Researcher: The target is an OsmC family protein from bacteria.

Target sequence: MATISATYLGDLRVECTHNQSGTKIITDAPVDNHGKGEAFSPTDLCATALGTCAMTIIGLYCRNHGVDVTGAKMEITKTMVTEPRRIGRVEVVFIMPDRPYSQKEKTVIERAAQTCPVHLSLHPDVDQIFSFIWRQ

Starting minibinder: SNEYREMLQIIMQLIEAIFDGDSSPRTVNRARRRILGVARDREDRRMIEEYFARVLRAGSEDEAAEIAAELFDYVRRRFRESQREEEARRARQ

Predicted complex (target, then binder):
């Protein structure tokens, strides 16, 4: 069984089903590439996957060490380049919960993000920037 | 060619051990042997030895963790450079 099944719906939209869970997503082309901008574009999903992958690795470390990062937020900015049109940069800003994390916790969390599989898999020309806002 | 990915994982395990209160010479030297077991580049091996010497001489767990984080950052930079070199080699073929 394939991991994902997908159907082209017309009008530059695609529906994808995660076969094990039945969960679905829809992609749309961005407005600056002939779409309506009413859903994630494929390159938006790629940028999102970087952020969510890194956050998942952080979450796993934190669960295993009794560190509570529930409520962490991410702001993800995708920058496109030309020749050819491709992702040039993905910036992920992690806005960490308002808690007094130790310096050791901060050190590990920031590096754990950089070990996530998506980070290690993307083409080296994609500039991947992780930034952390520690409120205390 | 995945030596850098493996080195990053080993360094993360070391940083986690130091965070958990274990910066003992036994733990540090185990990590050193594992990393040197996979590192191929002569300059990388020399730099890794220098970083581990600094970790072993650290005066506190905080200092040991900081040096281990510097080693992580060095290896990550080398990982990205290695990816670019591989892409350049493929483009010539």
């Amino acid at each position: 069984m394939a991991t994902i099944s997908a159907t082209y719906l017309g009008d530059l939209r695609v529906e994808c089903t995660h076969n094990q869970s039945g969960t679905k997503i829809i992609t749309d082309a961005p407005v600056d590439n002939h779409g309506k901008g009413e859903a994630f574009s494929p390159t938006d999903l790629c940028a999102t996957a970087l952020g969510t992958c890194a956050m998942t690795i952080i979450g796993l470390y934190c669960r295993n060490h009794g560190v509570d990062v529930t409520g962490a937020k991410m702001e993800i900015t995708k920058t496109m380049v030309t020749e050819p049109r491709r992702i040039g940069r993905v910036e992920v800003v992690f806005i960490m919960p308002d808690r007094p994390y130790s310096q050791k916790e901060k050190t590990v969390i920031e590096r754990a993000a950089q070990t996530c599989p998506v980070h290690l898999s993307l083409h080296p020309d994609v500039d991947q920037i992780f930034s952390f806002i520690w409120r205390q | 060619s995945n030596e850098y990915r493996e080195m990053l994982q080993i360094i993360m395990q070391l940083i986690e051990a130091i965070f958990d209160g274990d910066s003992s010479p036994r733990t540090v030297n185990r990590a050193r042997r594992r990393i040197l077991g996979v590192a191929r580049d002569r300059e990388d091996r020399r730099m890794i030895e220098e970083y581990f010497a600094r970790v072993l001489r650290a005066g506190s767990e905080d200092e040991a963790a900081e040096i281990a984080a510097e080693l992580f950052d060095y290896v990550r930079r080398r990982f990205r450079e290695s990816q670019r070199e591989e892409e350049a080699r493929r483009a010539r073929q």

Modeller: Every structure and every effect on binding described here is a computational prediction, not a measurement.

Researcher: The first step is E61->D, where binder E61 forms a salt bridge with target K104. How does it change binding?

Modeller: It is predicted to leave binding about as is, so the starting design remains the parent. The shorter D61 only grazes K104, and binder D20 loses its hydrogen bond to target H65. Neither interaction seems essential.

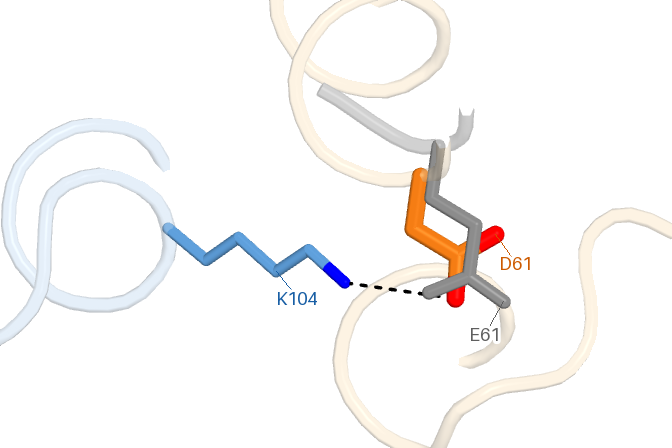
E61->D beside target K104, with the old side chain gray, the new one orange and the target blue. These views use one predicted model apiece and draw its polar contacts as dashes; some don't hold up in repeat predictions, and the text doesn't count them.

Researcher: Binder A69 rests against target R111. Is the effect of A69->D on affinity positive, negative or null?

Modeller: Negative, by prediction. No reliable bound structure emerges, so contacts cannot explain it. Aspartate could pair with arginine in principle, but may fit poorly in a spot that holds alanine.

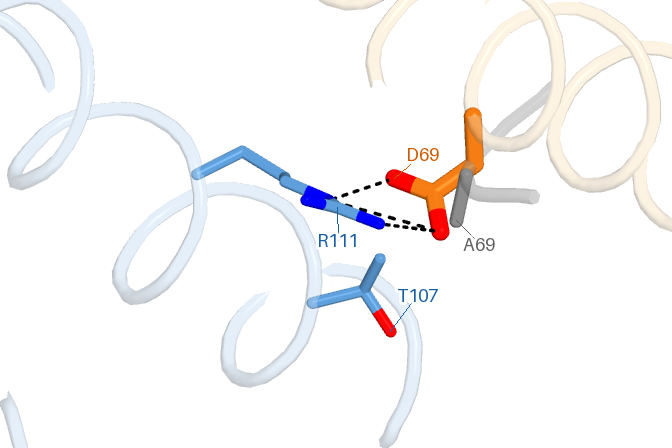
A69->D with target T107 and R111.

Researcher: Binder F19 lies against target Y61, H65, K104, E105 and V108. Would F19->Q be expected to raise or lower binding relative to the parent?

Modeller: Lower it, most likely. The variant's placement is uncertain, but this patch of rings and aliphatic carbons probably prefers a hydrophobic partner to a polar amide.

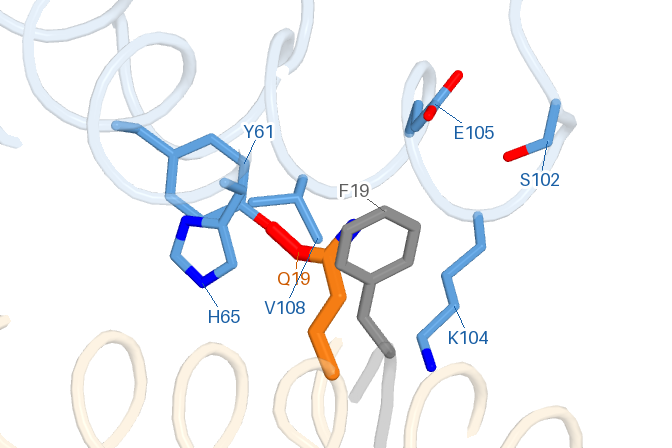
F19->Q among target Y61, H65, K104, E105 and V108.

Researcher: F19->D changes the same residue, and D73->R replaces the binder's salt-bridge partner for target R111. Is the pair likely to strengthen binding?

Modeller: No, it is predicted to weaken it greatly, with no dependable pose. A charge in the hydrophobic patch and an arginine facing R111 could both hurt, but their effects cannot be separated.

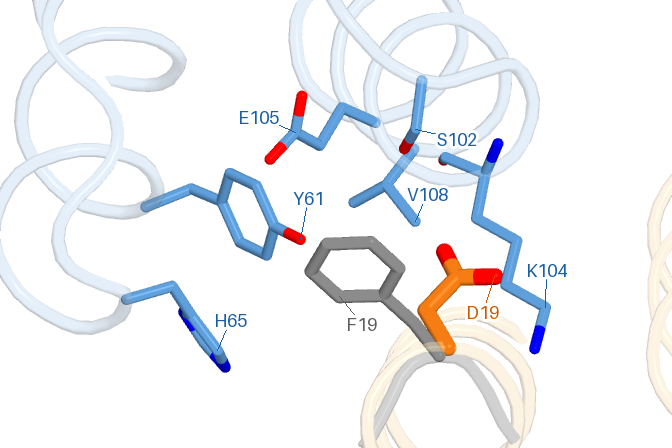
F19->D, overlaid on the parent's pose, with target Y61, H65, K104, E105 and V108.

Researcher: Binder A69 touches target R111, while binder R80 contacts target P124 and hydrogen-bonds to the backbone of P124 and V126. Does A69->Y with R80->F leave binding intact?

Modeller: No, it severely impairs predicted binding, and the complex cannot be modelled with confidence. Tyrosine may crowd R111, and a phenylalanine side chain cannot donate hydrogen bonds. Either could be responsible.

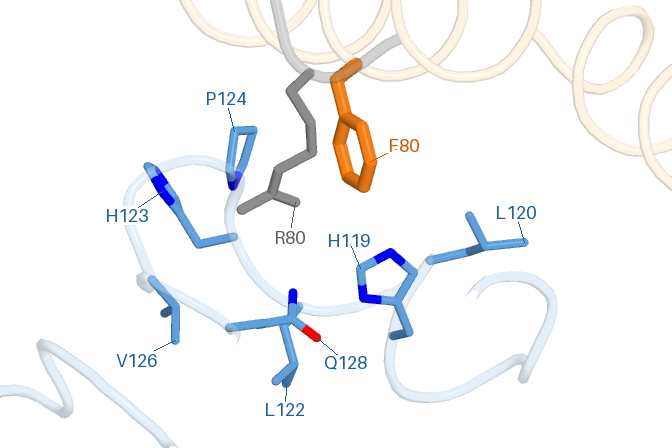
R80->F near target H119, H123, P124 and V126.

Researcher: Binder M12 nestles against target R111, A112 and T115. How does M12->Q change binding?

Modeller: It sharply erodes predicted binding. There is no trustworthy pose to inspect, but glutamine is close to methionine in size, which suggests that this part of the target helix needs nonpolar character.

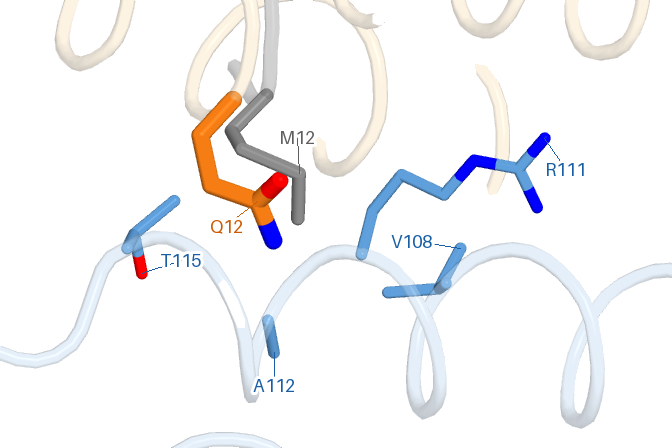
M12->Q with target V108, R111, A112 and T115.

Researcher: Binder Q9 only brushes target T115, and binder E16 lies against target Y61 and H65. Is the effect of Q9->Y with E16->R positive, negative or null?

Modeller: Negative, as computed. Y9 packs against target T115 and L120 and hydrogen-bonds to the T115 backbone, while R16 keeps Y61 but loses H65. Binder M12 also trades target T115 for V108. These losses may outweigh the tyrosine's new contacts, though neither mutation is seen alone.

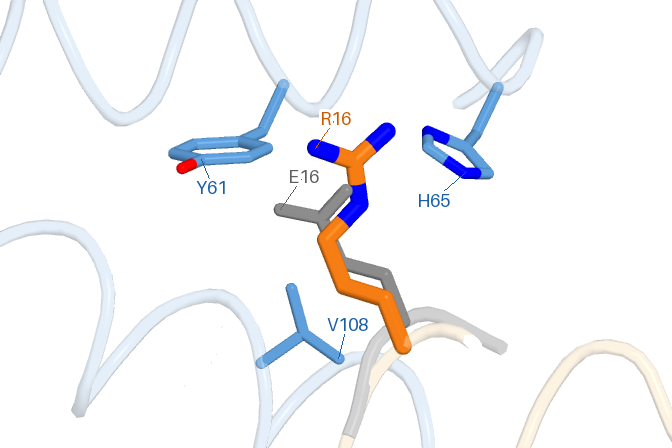
E16->R with target Y61, H65 and V108.

Researcher: The parent still has F19 in the patch around target V108, and its R76 hydrogen-bonds to target Q114 and H119. Would F19->W with R76->M raise or lower binding?

Modeller: Raise it, the predictions say, so this becomes the parent. W19 contacts target H65, V67, E105 and V108, and M76 lies along Q114 and H119. Binder M12 gains contact with target Y61, and binder E16 and R80 gain hydrogen bonds to target H65 and H119, respectively. Better nonpolar packing is plausible, but the credit belongs to the pair.

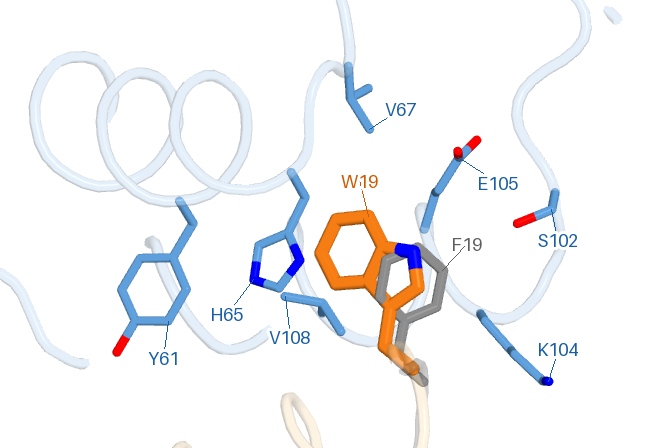
F19->W among target Y61, H65, V67, E105 and V108.

Researcher: Binder E87 sits against target H123 and P124, with a hydrogen bond to H123. Is E87->I likely to strengthen binding?

Modeller: Yes, that is the prediction, and I87 is carried forward. It touches both loop residues without the hydrogen bond. Covering their rings with a nonpolar side chain is apparently worth more than that bond.

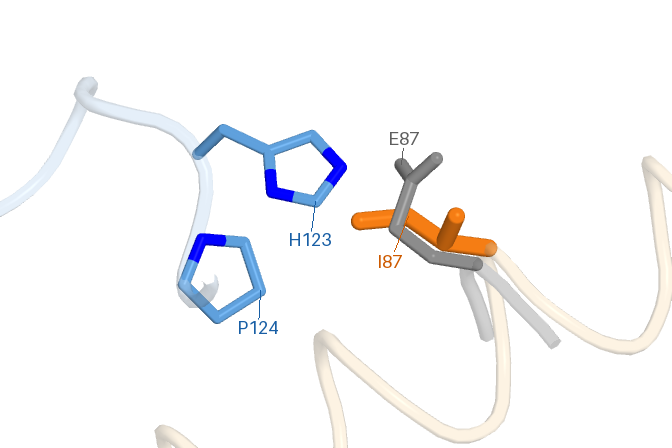
E87->I beside target H123 and P124.

Researcher: Binder F72 spans target R111, Q114 and T115. Does F72->L leave binding intact?

Modeller: Yes, predicted binding is essentially untouched, and the parent keeps F72. L72 reaches only R111, while binder W19 and R80 add packing against target Y61 and H119, respectively. That may compensate, or the full ring may be unnecessary.

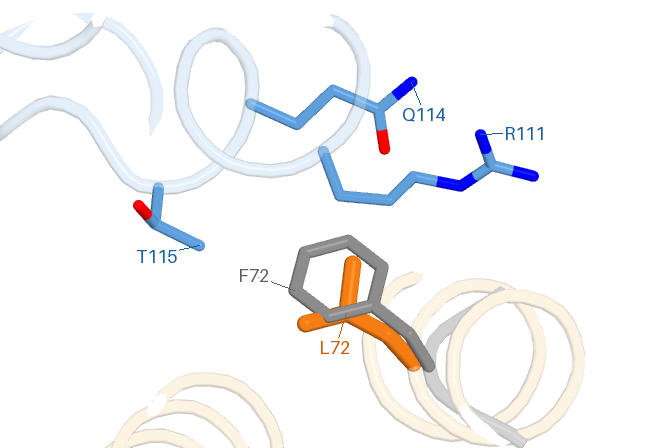
F72->L with target R111, Q114 and T115.

Researcher: In the current parent, binder R5 makes only glancing contact with target L120. What does R5->L do to binding?

Modeller: It boosts predicted binding and joins the parent. L5 settles against L120, although binder F79 loses its contact there. Leucine probably offers this hydrophobic residue a better partner than a flexible, charged arginine does.

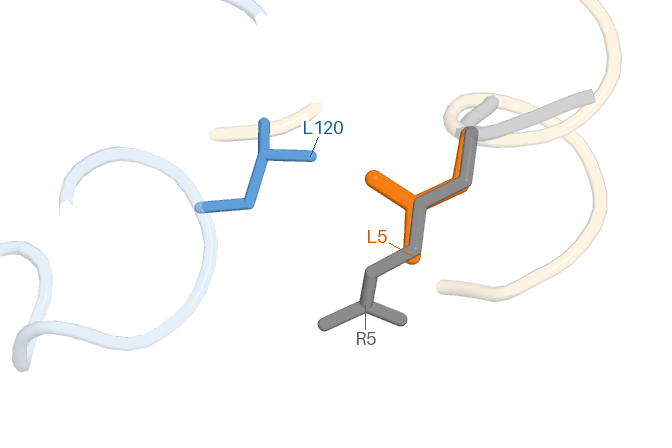
R5->L beside target L120.

Researcher: Binder M12 now touches target Y61, R111, A112 and T115. Binder R84 rests on target P124, hydrogen-bonds to its backbone and forms a salt bridge with target D125. Is M12->Y with R84->N positive, negative or null for affinity?

Modeller: Strongly negative, as modelled. Y12 exchanges R111 for target V108, and N84 still touches P124 but loses both polar interactions. An awkwardly bulky ring, a shortened reach to the loop, or both could account for it.

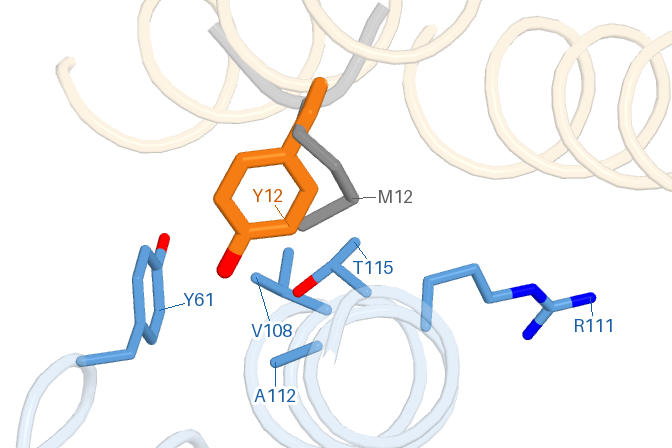
M12->Y among target Y61, V108, R111, A112 and T115.

Researcher: With binder L5 against target L120, would L5->Y be expected to raise or lower binding?

Modeller: Lower it, most likely. Y5 still contacts L120, binder F79 regains it, and binder Q83 hydrogen-bonds to its backbone. The contacts don't explain the decline; perhaps a compact aliphatic side chain simply fits better.

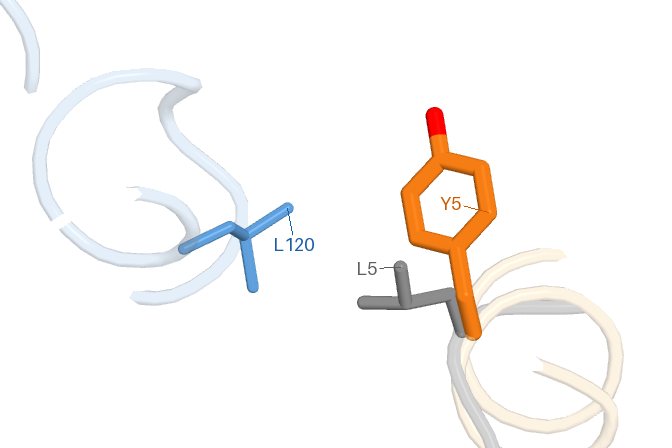
L5->Y beside target L120.

Researcher: Binder R34, in helix 2, has no lasting contact with the target. Is R34->K likely to strengthen binding?

Modeller: No, it is predicted to be neutral, and the parent stays. K34 makes no stable contact either, though binder F79 picks up target L120. A swap that preserves charge away from the interface presumably changes little.

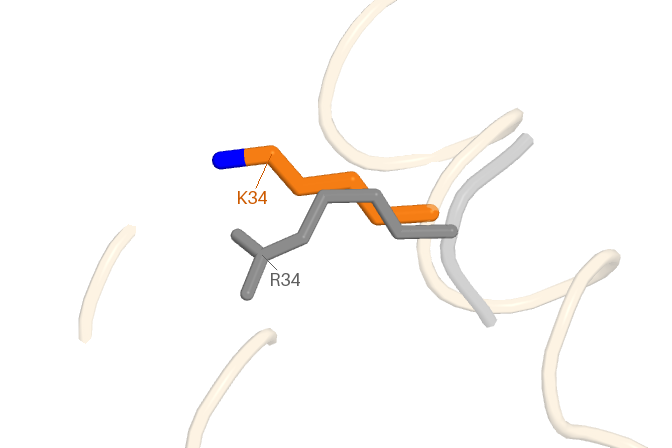
R34->K, with no target residue near enough to show.

Researcher: Binder R84, in helix 4, holds target P124 and D125. Does R84->P leave binding intact?

Modeller: No, it impairs modelled binding. P84 scarcely reaches P124, and the hydrogen bond and salt bridge are gone. Binder R80 also loses a hydrogen bond to target H119, and binder I87 loses target H123. Proline lacks a backbone NH and may distort the helix, disturbing its neighbours.

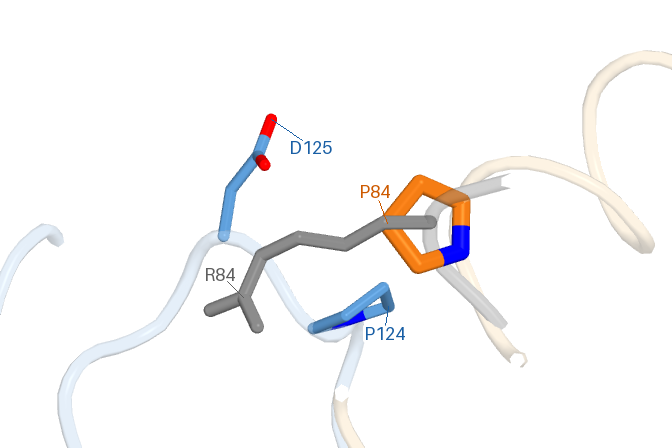
R84->P with target P124 and D125.

Researcher: Binder W19 covers target Y61, H65, V67, E105 and V108. How does W19->L change binding?

Modeller: It boosts computed binding, so the parent takes L19. Leucine gives up Y61 and V67, keeps the others and adds target K104, while binder F79 returns to target L120. Alongside the glutamine and aspartate variants, this suggests the patch needs a well-fitting hydrophobic group that need not be aromatic.

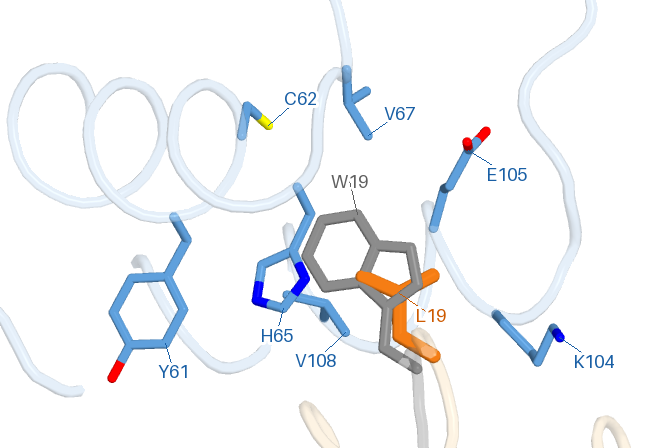
W19->L among target Y61, H65, V67, K104, E105 and V108.

Researcher: Binder M12 still meets target Y61, R111, A112 and T115, and binder Q83 touches target P124. Is the effect of M12->H with Q83->W positive, negative or null?

Modeller: Negative by a wide margin, in the predictions. H12 keeps only A112 and T115, while W83 spreads over target S121, L122 and P124. Binder R80 trades a hydrogen bond to target H119 for bonds to the backbone of H123 and P124, and binder F79 leaves target L120. Losing methionine is a plausible cause given M12->Q, but W83 may contribute.

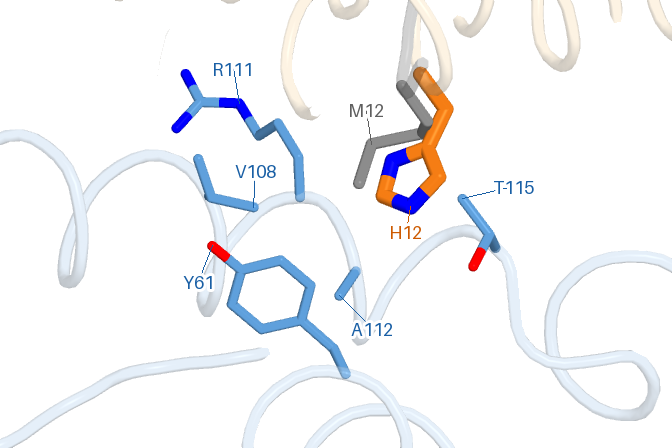
M12->H with target Y61, V108, R111, A112 and T115.

Researcher: Binder I15 leans on target V108. Would I15->L be expected to raise or lower binding?

Modeller: Raise it, most likely, and the mutation is kept. L15 contacts target R111 instead, and binder D62 gains a hydrogen bond to the backbone of target K104. Leucine branches farther from the backbone, which may suit both the binder's helix and the aliphatic stem of R111.

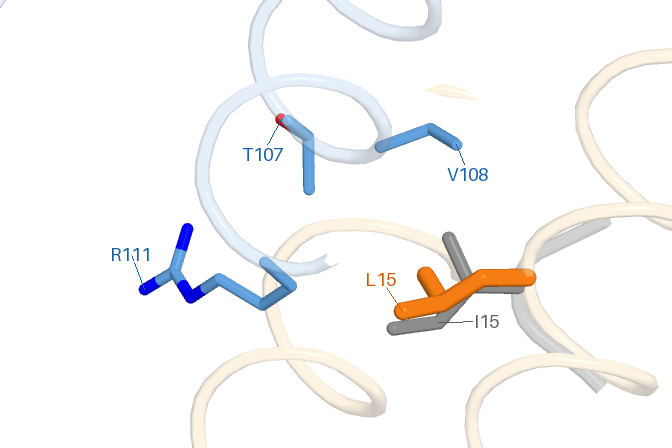
I15->L with target T107, V108 and R111.

Researcher: Besides that bond, binder D62 touches target Q103, and binder R80 hydrogen-bonds to the side chain and backbone of target H119. Does D62->W with R80->I leave binding intact?

Modeller: No, it is predicted to impair binding, so the parent stands. W62 keeps Q103 but loses the bond to K104, although the backbone of binder I18 gains one. I80 loses H119 and merely skims target P124. The lost hydrogen bonds probably matter, but neither mutation can be singled out.

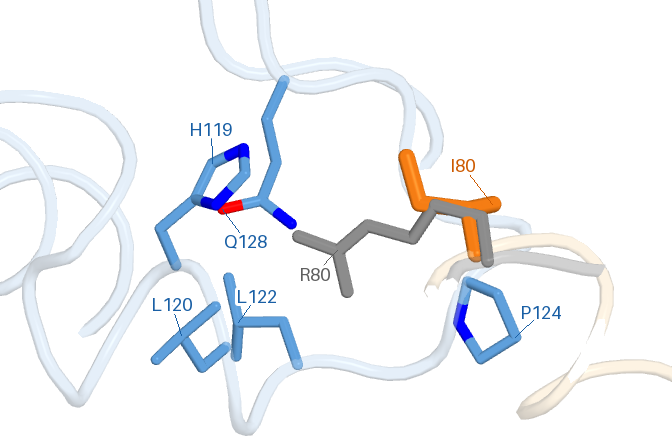
R80->I near target H119, L120, L122 and P124.

Researcher: Which design is best overall?

Modeller: The one carrying R5->L, I15->L, F19->L, R76->M and E87->I relative to the start. It is predicted to bind far better than the starting design, with a confidently modelled interface.

Its sequence: SNEYLEMLQIIMQLLEAILDGDSSPRTVNRARRRILGVARDREDRRMIEEYFARVLRAGSEDEAAEIAAELFDYVMRRFRESQREEIARRARQ

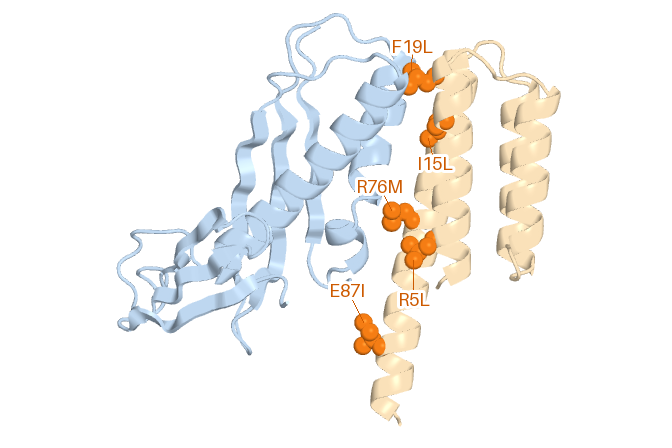
The final complex, with the target pale blue, the binder pale orange and side chains that differ from the start as orange spheres.

Researcher: What does this target want from a binder?

Modeller: The predictions favor moderately sized hydrophobic side chains along binder helix 1: L5 on target L120, L15 on target R111, and L19 between target H65 and V108. Methionine at binder position 12, against target Y61, R111, A112 and T115, looks especially important, since every variant replacing it fares far worse.

On helix 4 they favor a mixture. A small A69 and either phenylalanine or leucine at 72 face target R111, and I87 covers target H123 and P124. Binder M76 lies on target Q114 and H119, though its support comes from a paired step. Charged binder residues seem worth keeping where they have partners: D73 with target R111, R80 with target H119, and R84 with target P124 and D125. That evidence is also mostly from pairs.

The predictions disfavor glutamine at binder positions 12 and 19, aspartate at 69, arginine or tyrosine in place of L5, and proline at 84. They also caution against bulk for its own sake, since added contacts often accompany weaker predicted binding.